# Editing an antibody Fv against a bacterial thioesterase

The target is a bacterial thioesterase: MWKTQITPRFSETDAKGHINNNVVPVWFAAGREAIFRLFSPDMDFTRVDLIVARIEVDFKAEIHCRTDVEVRTFIRKLGNSSVQIGHELWQDQHKVAEGTAIMVHFDYQTKQSSPLPDGIRSALQQHLLESTESNAQQQGHPDQDIKAEGLSHQLS

The starting Fv is: VH: QVQLVQSGAEVKKPGSSVKVSCKASGGTLSNSPIHWVRQAPGQGLEWMGIINVSAGLTYYNQRFKGRVTITADESTSTAYMELSSLRSEDTAVYYCARLYVSRSYHYYMDVWGQGTLVTVSS VL: DIVMTQTPLSLSVTPGQPASISCRSSQSFNNSYDIPRIHWYLQKPGQSPQLLIYELSNRFSGVPDRFSGSGSGTDFTLKISRVEAEDVGVYYCMQELRFGYTFGQGTKLEIK

Predicted structure:
């Protein structure tokens, strides 16, 4: 599990004095950089072998600007060409948001998904959460390989 | 369109306070945070603090150690900056500036007040 | 304390020649969200500051395309492809911090 510390910006507060919820997907994306680095160690976005196919976010509580947040990122499942990623956002010892992202390994020459390289699969397996609670609560989602039909999802 | 109009120049003695006003003209300050920035003669810009007018939230540059107080009156579209325990080095032009938030969530200071000269002389 | 360091502090340029101003942040960054939002301002003699570039590379409305901003990590640059007489003034970079804002020292641009 990766932990990413984020300090909210004052400019991102809304009229009620809370952080705009639109920031949370950006914070989750920052948490996924550790996974991106496995596929592209130099973080060269022009040579990205991954597409973000789906993002889901559930907002649980209001987010305040004056205290840091912690993004927790972990692997839920590995498919043939896909990585199902779990996210949690924590502030003041409370979970304030949670989500899922699906990343697909993509071959730009064939314009199709391709299997996870064995070395990367092994590295991701080292970061799977082994938890009886996590397994029991998260088994409702099907593990699917997703074809990437566009190149705009994660590029730039 | 929106203009920020500040109060006039002031001459103050050391140890006193000054309160500078910043009024929105041709619009409102609702949902627009207001910065305060000062510039000593021949010197660069120094950020002093910011207020989210609708929420009443403030944050200050710690260099002022609680000498600065930023407030706003949403009903009059006016922000205020008060600087206490004035010293000669507080002689500066004091600016207010609006933080604009675009529909695409870009954040920038687009409108600046004309500045208010505060002279602190013994 | 987080500071923005501008170089050079003074610049004398023949009209029509390029100019380049650098800004460096002392802040460490752990991820792409932590990279500061960088803005550039011009203060012409006797005027309030005016916005040139917001959020690294976006030109503000009415700013000529000879102005461009770029950078990565902690190093940022404002470029003027062809300096004109109206470009005289002091240029400031500004970093949006997590809990505040910091200006660079300013770079005075003069015409030779």

The site centres on a target loop running from T7 to G17, with nearby helical residues such as W27 and E33 and a second loop around R66. Binder residues are labelled VH or VL and numbered sequentially along each chain. Every structure and binding effect here is computed, not measured. Each trial edits the reference, the best design so far, and is compared with it.

## The VL loops around target R9

Trial 1 combines VH S54F/Y59F with VL R37Y/E96A. The original VH residues touch target A15 and F10, respectively. Both VL residues hydrogen-bond to target S11, and VL R37 forms a salt bridge with target E12. When introduced into this binder, the edits are predicted to impair binding severely. No reliable pose emerges; lost polar contacts are one possible cause.

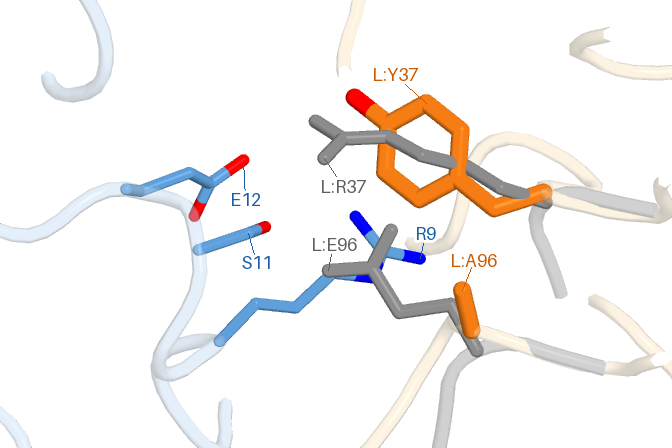
VL R37Y/E96A laid onto the reference pose, with old side chains gray, new ones orange and target R9, S11 and E12 blue. These views use one predicted model apiece and draw its polar contacts as dashes; a bond that most other predictions lack is treated as absent in the text.

Trial 2, VL F99T, replaces a ring resting against target T7, C65 and R66. In its presence, predicted binding appears greatly diminished. The complex cannot be placed confidently, but threonine is probably too small to cover this patch.

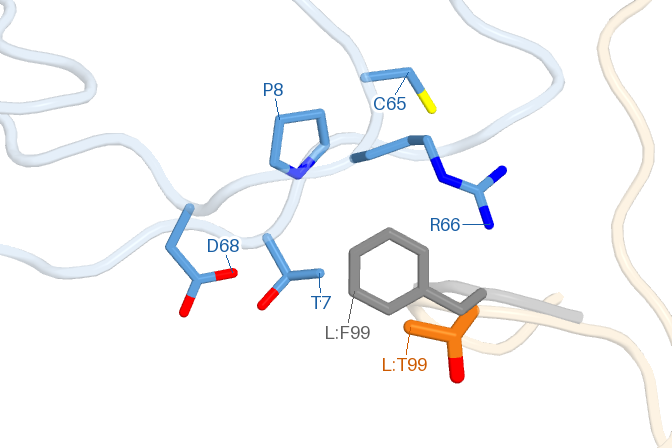
VL F99T beside target T7, P8, C65 and R66.

Trial 3 joins VH A55T to VL Y33H/D34E/E96N. VL Y33 touches target I6 and hydrogen-bonds to target R9, E12 and W27, while VL E96 bonds to target S11; the other two only graze the surface. The modelled variant is seemingly a much weaker binder. Its pose is uncertain, though histidine may be unable to reproduce the tyrosine's bonds.

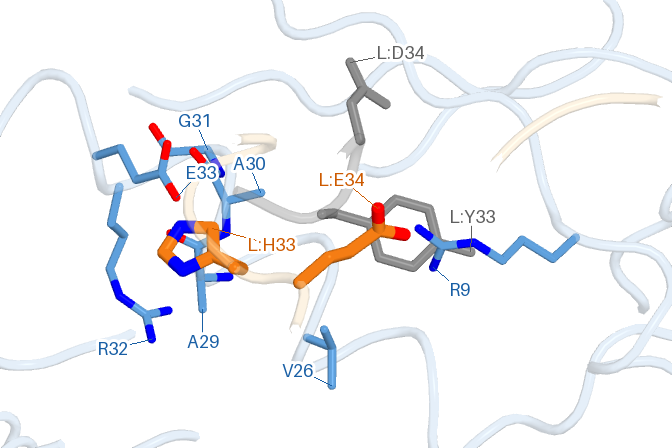
VL Y33H/D34E on the reference pose, near target R9, V26 and E33.

Trial 4 makes VH H106S and VL R37P/E96G. The histidine has no stable contact, whereas the VL pair bonds to target S11. What these edits produce is far weaker predicted binding. There is no dependable pose, but proline and glycine remove polar groups and might also reshape the loops.

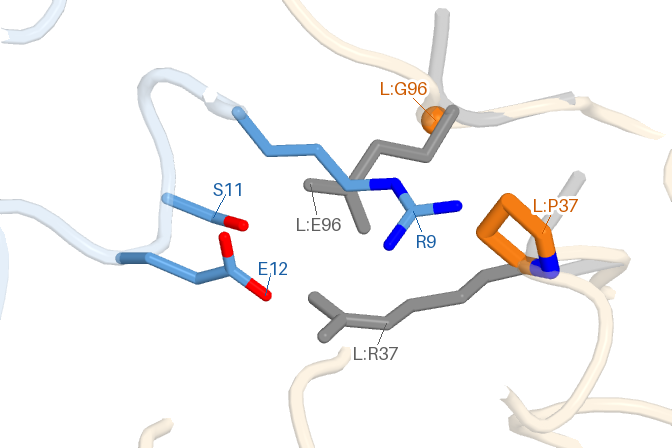
VL R37P/E96G on the reference pose, with target R9, S11 and E12.

Trial 5, VL I35D, changes a residue whose backbone bonds to target R9. Introduced into this binder, it has essentially no predicted effect and is not kept. That bond disappears, while VL F29 and N31 gain bonds to target R9 and T7, respectively, which may compensate.

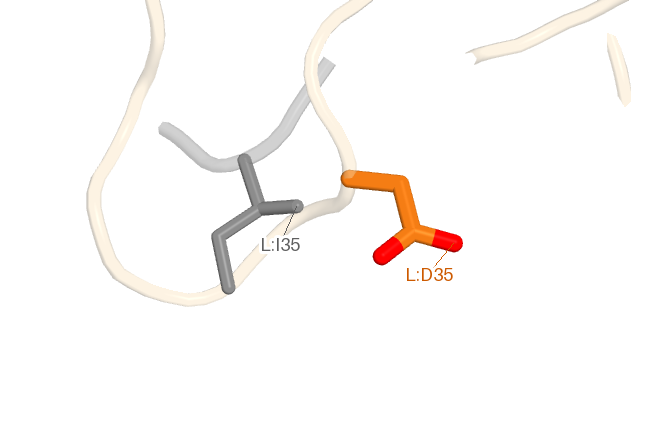
VL I35D, with no target residue close enough to draw.

Trial 6, VL R98L, removes an arginine that lies against target T7 and hydrogen-bonds to it. With leucine present, computed binding appears sharply diminished. No pose is trustworthy, but the leucine side chain's inability to hydrogen-bond is a plausible reason.

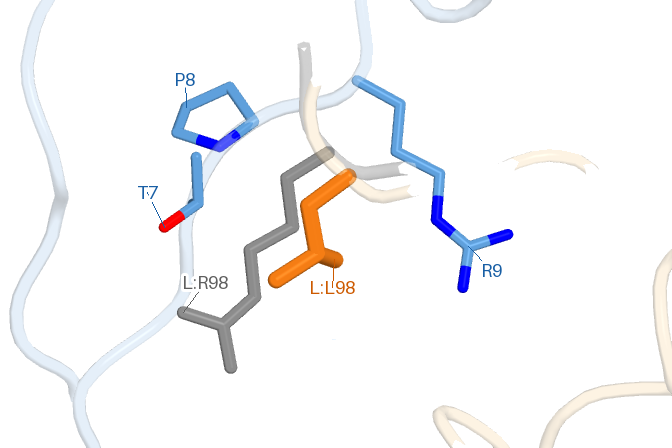
VL R98L beside target T7, P8 and R9.

Trial 7 combines VH S54R/L57F with VL Y33Q/E96T. The old VH residues cover target A15, F10 and G17, and the VL pair engages target R9 and its neighbours. Modelled with the target, the variant seems a far weaker binder. Without a settled pose, the four edits cannot be disentangled.

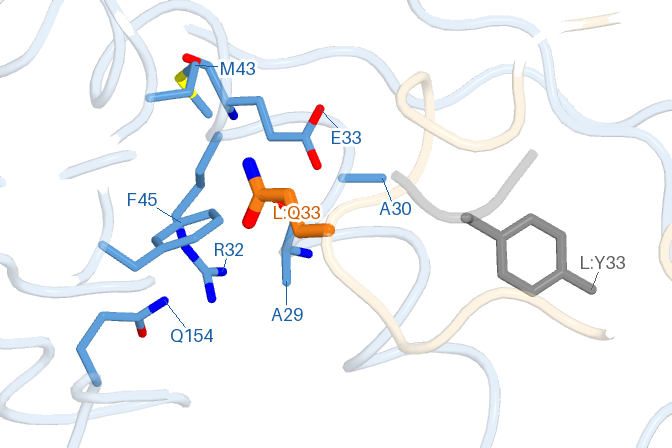
VL Y33Q on the reference pose, near target A30, E33 and F45.

Trial 8, VL Y33N/D34I/R98I, replaces the tyrosine bonded to target E12 and W27, its lightly engaged neighbour, and the arginine on target T7. What it produces in the model is much weaker binding. The geometry is unresolved, although losing VL R98 may be enough, as trial 6 suggests.

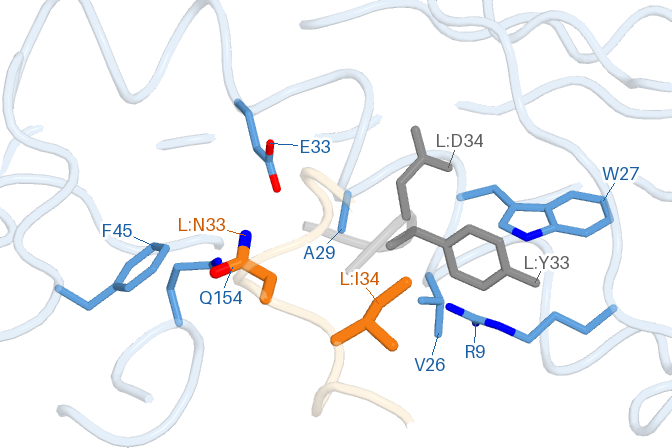
VL Y33N/D34I on the reference pose, near target R9, W27 and E33.

Trial 9 is VL S32L/L97W/F99W. The serine bonds to target E33, the leucine brushes target R9, and the phenylalanine covers the patch around target C65. Together, the edits are predicted to impair binding, again with no clear pose. The loss is milder than with VL F99T, perhaps because tryptophan retains an aromatic surface.

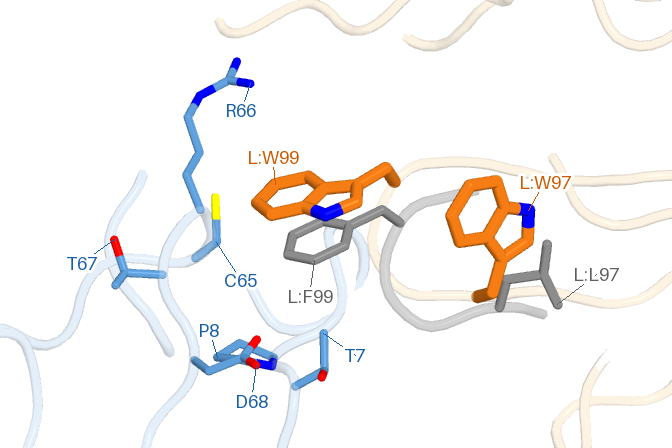
VL L97W/F99W beside target T7, P8, C65 and R66.

## CDR-H3, CDR-L1 and the edge at target N22

Trial 10 pairs VH Y105F with VL D34E/E96G. The tyrosine bonds to target N22, the aspartate skims target Q5 and R9, and the glutamate bonds to target S11. In their presence, predicted binding appears greatly diminished, and the pose is unreliable. Every variant replacing VL E96 fares badly, but none isolates it.

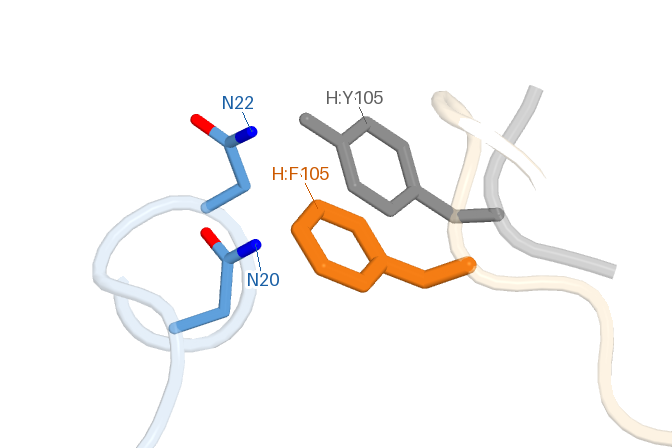
VH Y105F on the reference pose, with target N20 and N22.

Trial 11 makes VH T58Q/Y105H and VL Y33I/I35E. The original VH residues bond to target R66 and N22, respectively, and both VL residues bond to target R9. The modelled variant is seemingly a weaker binder. VH H105 still bonds to target N22, but VH Q58 and VL E35 lose their bonds, and VL I33 touches only target I6. Losing the tyrosine's network probably contributes.

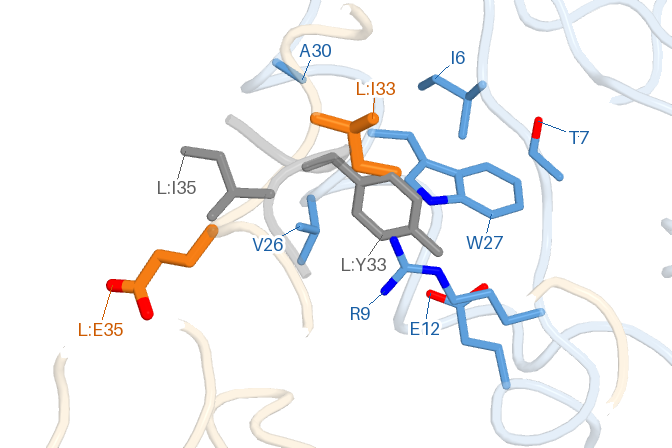
VL Y33I/I35E with target I6, R9, E12 and W27.

Trial 12 combines VH P33F/Y105A with VL P36N. VH P33 has no lasting contact, VH Y105 bonds to target N22, and VL P36 grazes target R9. What the edits produce is tighter predicted binding, and this variant becomes the reference. VH F33 now lies against target F10 and S11, while the other two new residues make no stable contact. The added aromatic packing may outweigh the lost bond, though no edit is tested alone.

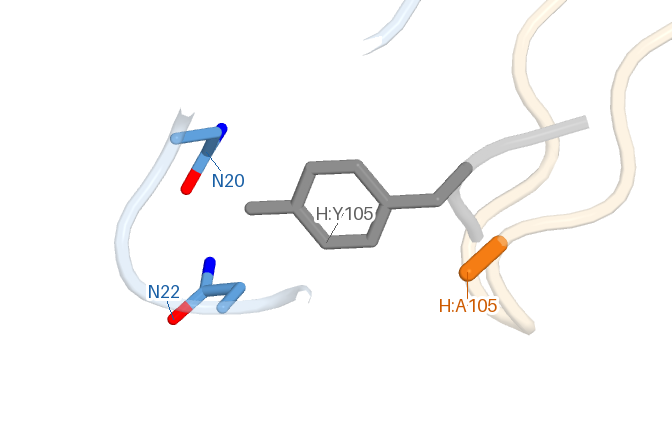
VH Y105A beside target N20 and N22.

## CDR-L1 and the surroundings of target F10

Trial 13, VL I38L, alters a residue with no persistent target contact. When introduced into this binder, it is predicted to improve binding and is carried into the reference. Leucine makes no such contact either, so the contacts do not explain the gain.

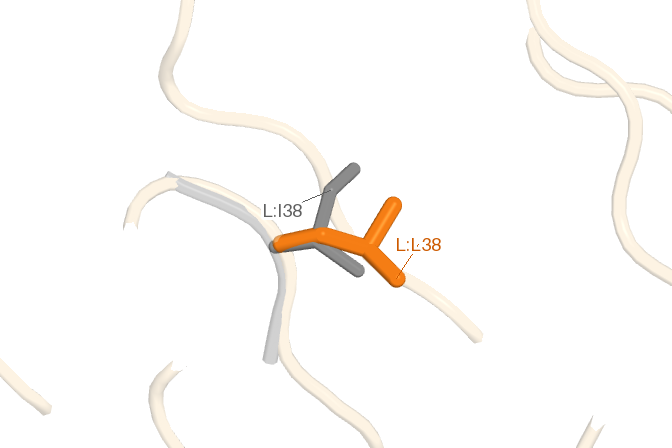
VL I38L, with no target residue within drawing distance.

Trial 14 is VL R37P. In the current reference, this arginine bonds to the backbone of target T7 and leans on target R9 despite their like charges. With proline present, computed binding appears greatly diminished. Proline still touches target R9, but the pose shifts: VL E96 and R98 gain contacts, while VH T58, VH Y59 and VL S32 each lose one. The arginine's bond, or a loop shape that proline disturbs, may help position the Fv.

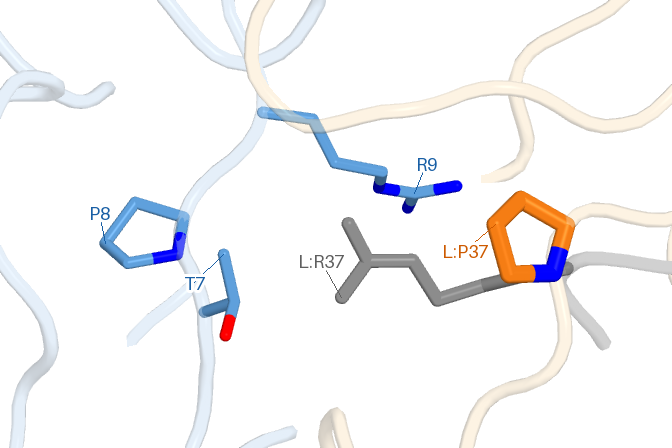
VL R37P beside target T7, P8 and R9.

Trial 15 joins VH F33R to VL N30D/S32D/Y101D. VH F33 covers target F10 and S11, VL S32 bonds to target E33, and the others make only glancing contact. Modelled in complex, the variant seems a weaker binder. VH R33 trades packing for bonds to the target backbone, and VL D32 sits near the likewise negative target E33. Either change could outweigh gains elsewhere, including a salt bridge from VL R37 to target E12.

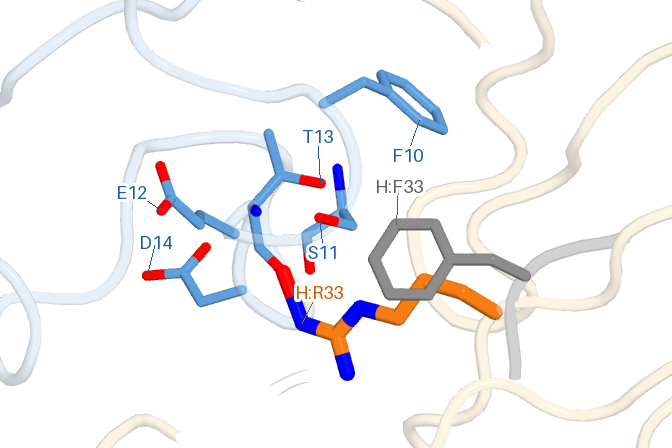
VH F33R with target F10, S11 and T13.

## CDR-H3 and its neighbours

Trial 16, VH S102G, removes a side chain that has no regular partner on the target. What it produces is essentially unaltered predicted binding, so the reference stands. Glycine also lacks a stable contact, which probably explains the tolerance.

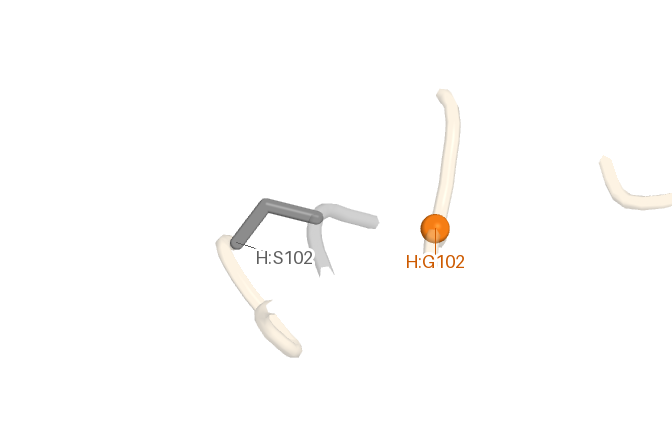
VH S102G, with the old binder laid onto the new pose and no target residue near enough to draw.

Trial 17 combines VH L99E/V101Y with VL D34E/I35L. VH L99 rests on target S11, VH V101 grazes it, and neither VL residue now holds a contact. Introduced together, the edits are predicted to improve binding, and all are kept. VH E99 adds a hydrogen bond to target S11, while the other new residues touch little or nothing. VH H106 also engages target R9 and S11 as VH Y107 loses its packing. Better polar pairing around the serine is a plausible cause, though the credit belongs to the group.

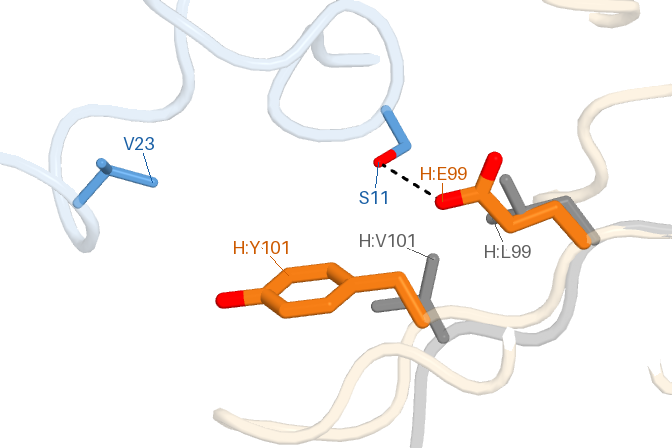
VH L99E/V101Y near target S11 and V23.

## The whole interface

The best design carries VH P33F/L99E/V101Y/Y105A and VL D34E/I35L/P36N/I38L. It has a confidently modelled interface and is predicted to bind far better than the start: VH: QVQLVQSGAEVKKPGSSVKVSCKASGGTLSNSFIHWVRQAPGQGLEWMGIINVSAGLTYYNQRFKGRVTITADESTSTAYMELSSLRSEDTAVYYCAREYYSRSAHYYMDVWGQGTLVTVSS VL: DIVMTQTPLSLSVTPGQPASISCRSSQSFNNSYELNRLHWYLQKPGQSPQLLIYELSNRFSGVPDRFSGSGSGTDFTLKISRVEAEDVGVYYCMQELRFGYTFGQGTKLEIK

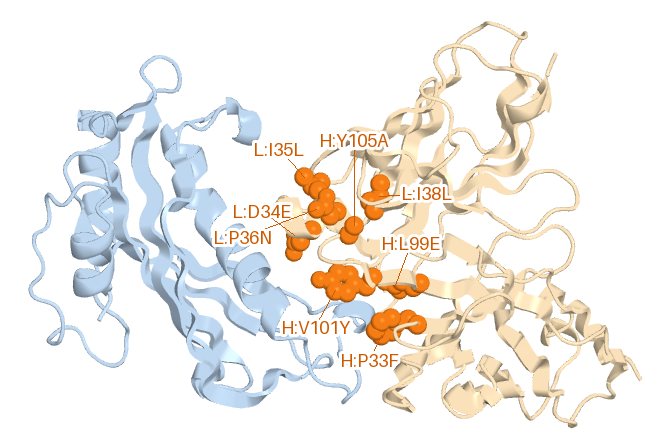
The final complex, with the target pale blue, the binder pale orange and side chains that differ from the start as orange spheres.

The predictions favor hydrophobic and aromatic side chains around target F10, supplied by VH F33, I50, L57 and Y59, and polar partners for target S11, supplied by VH E99 and H106. Single edits argue for keeping the ring of VL F99 against target T7, C65 and R66, arginines at VL 37 and 98, and leucine at VL 38, although the final contacts do not explain the last two positions. Grouped edits also point to VL Y33, whose side chain both packs and hydrogen-bonds near target E12 and W27, and more tentatively to VL E96.

The bond to target N22 appears dispensable. The predictions discourage proline at VL 37, aliphatic residues at VL 98 and a small side chain at VL 99, and, less certainly, arginine at VH 33 or an acidic residue at VL 32 facing target E33.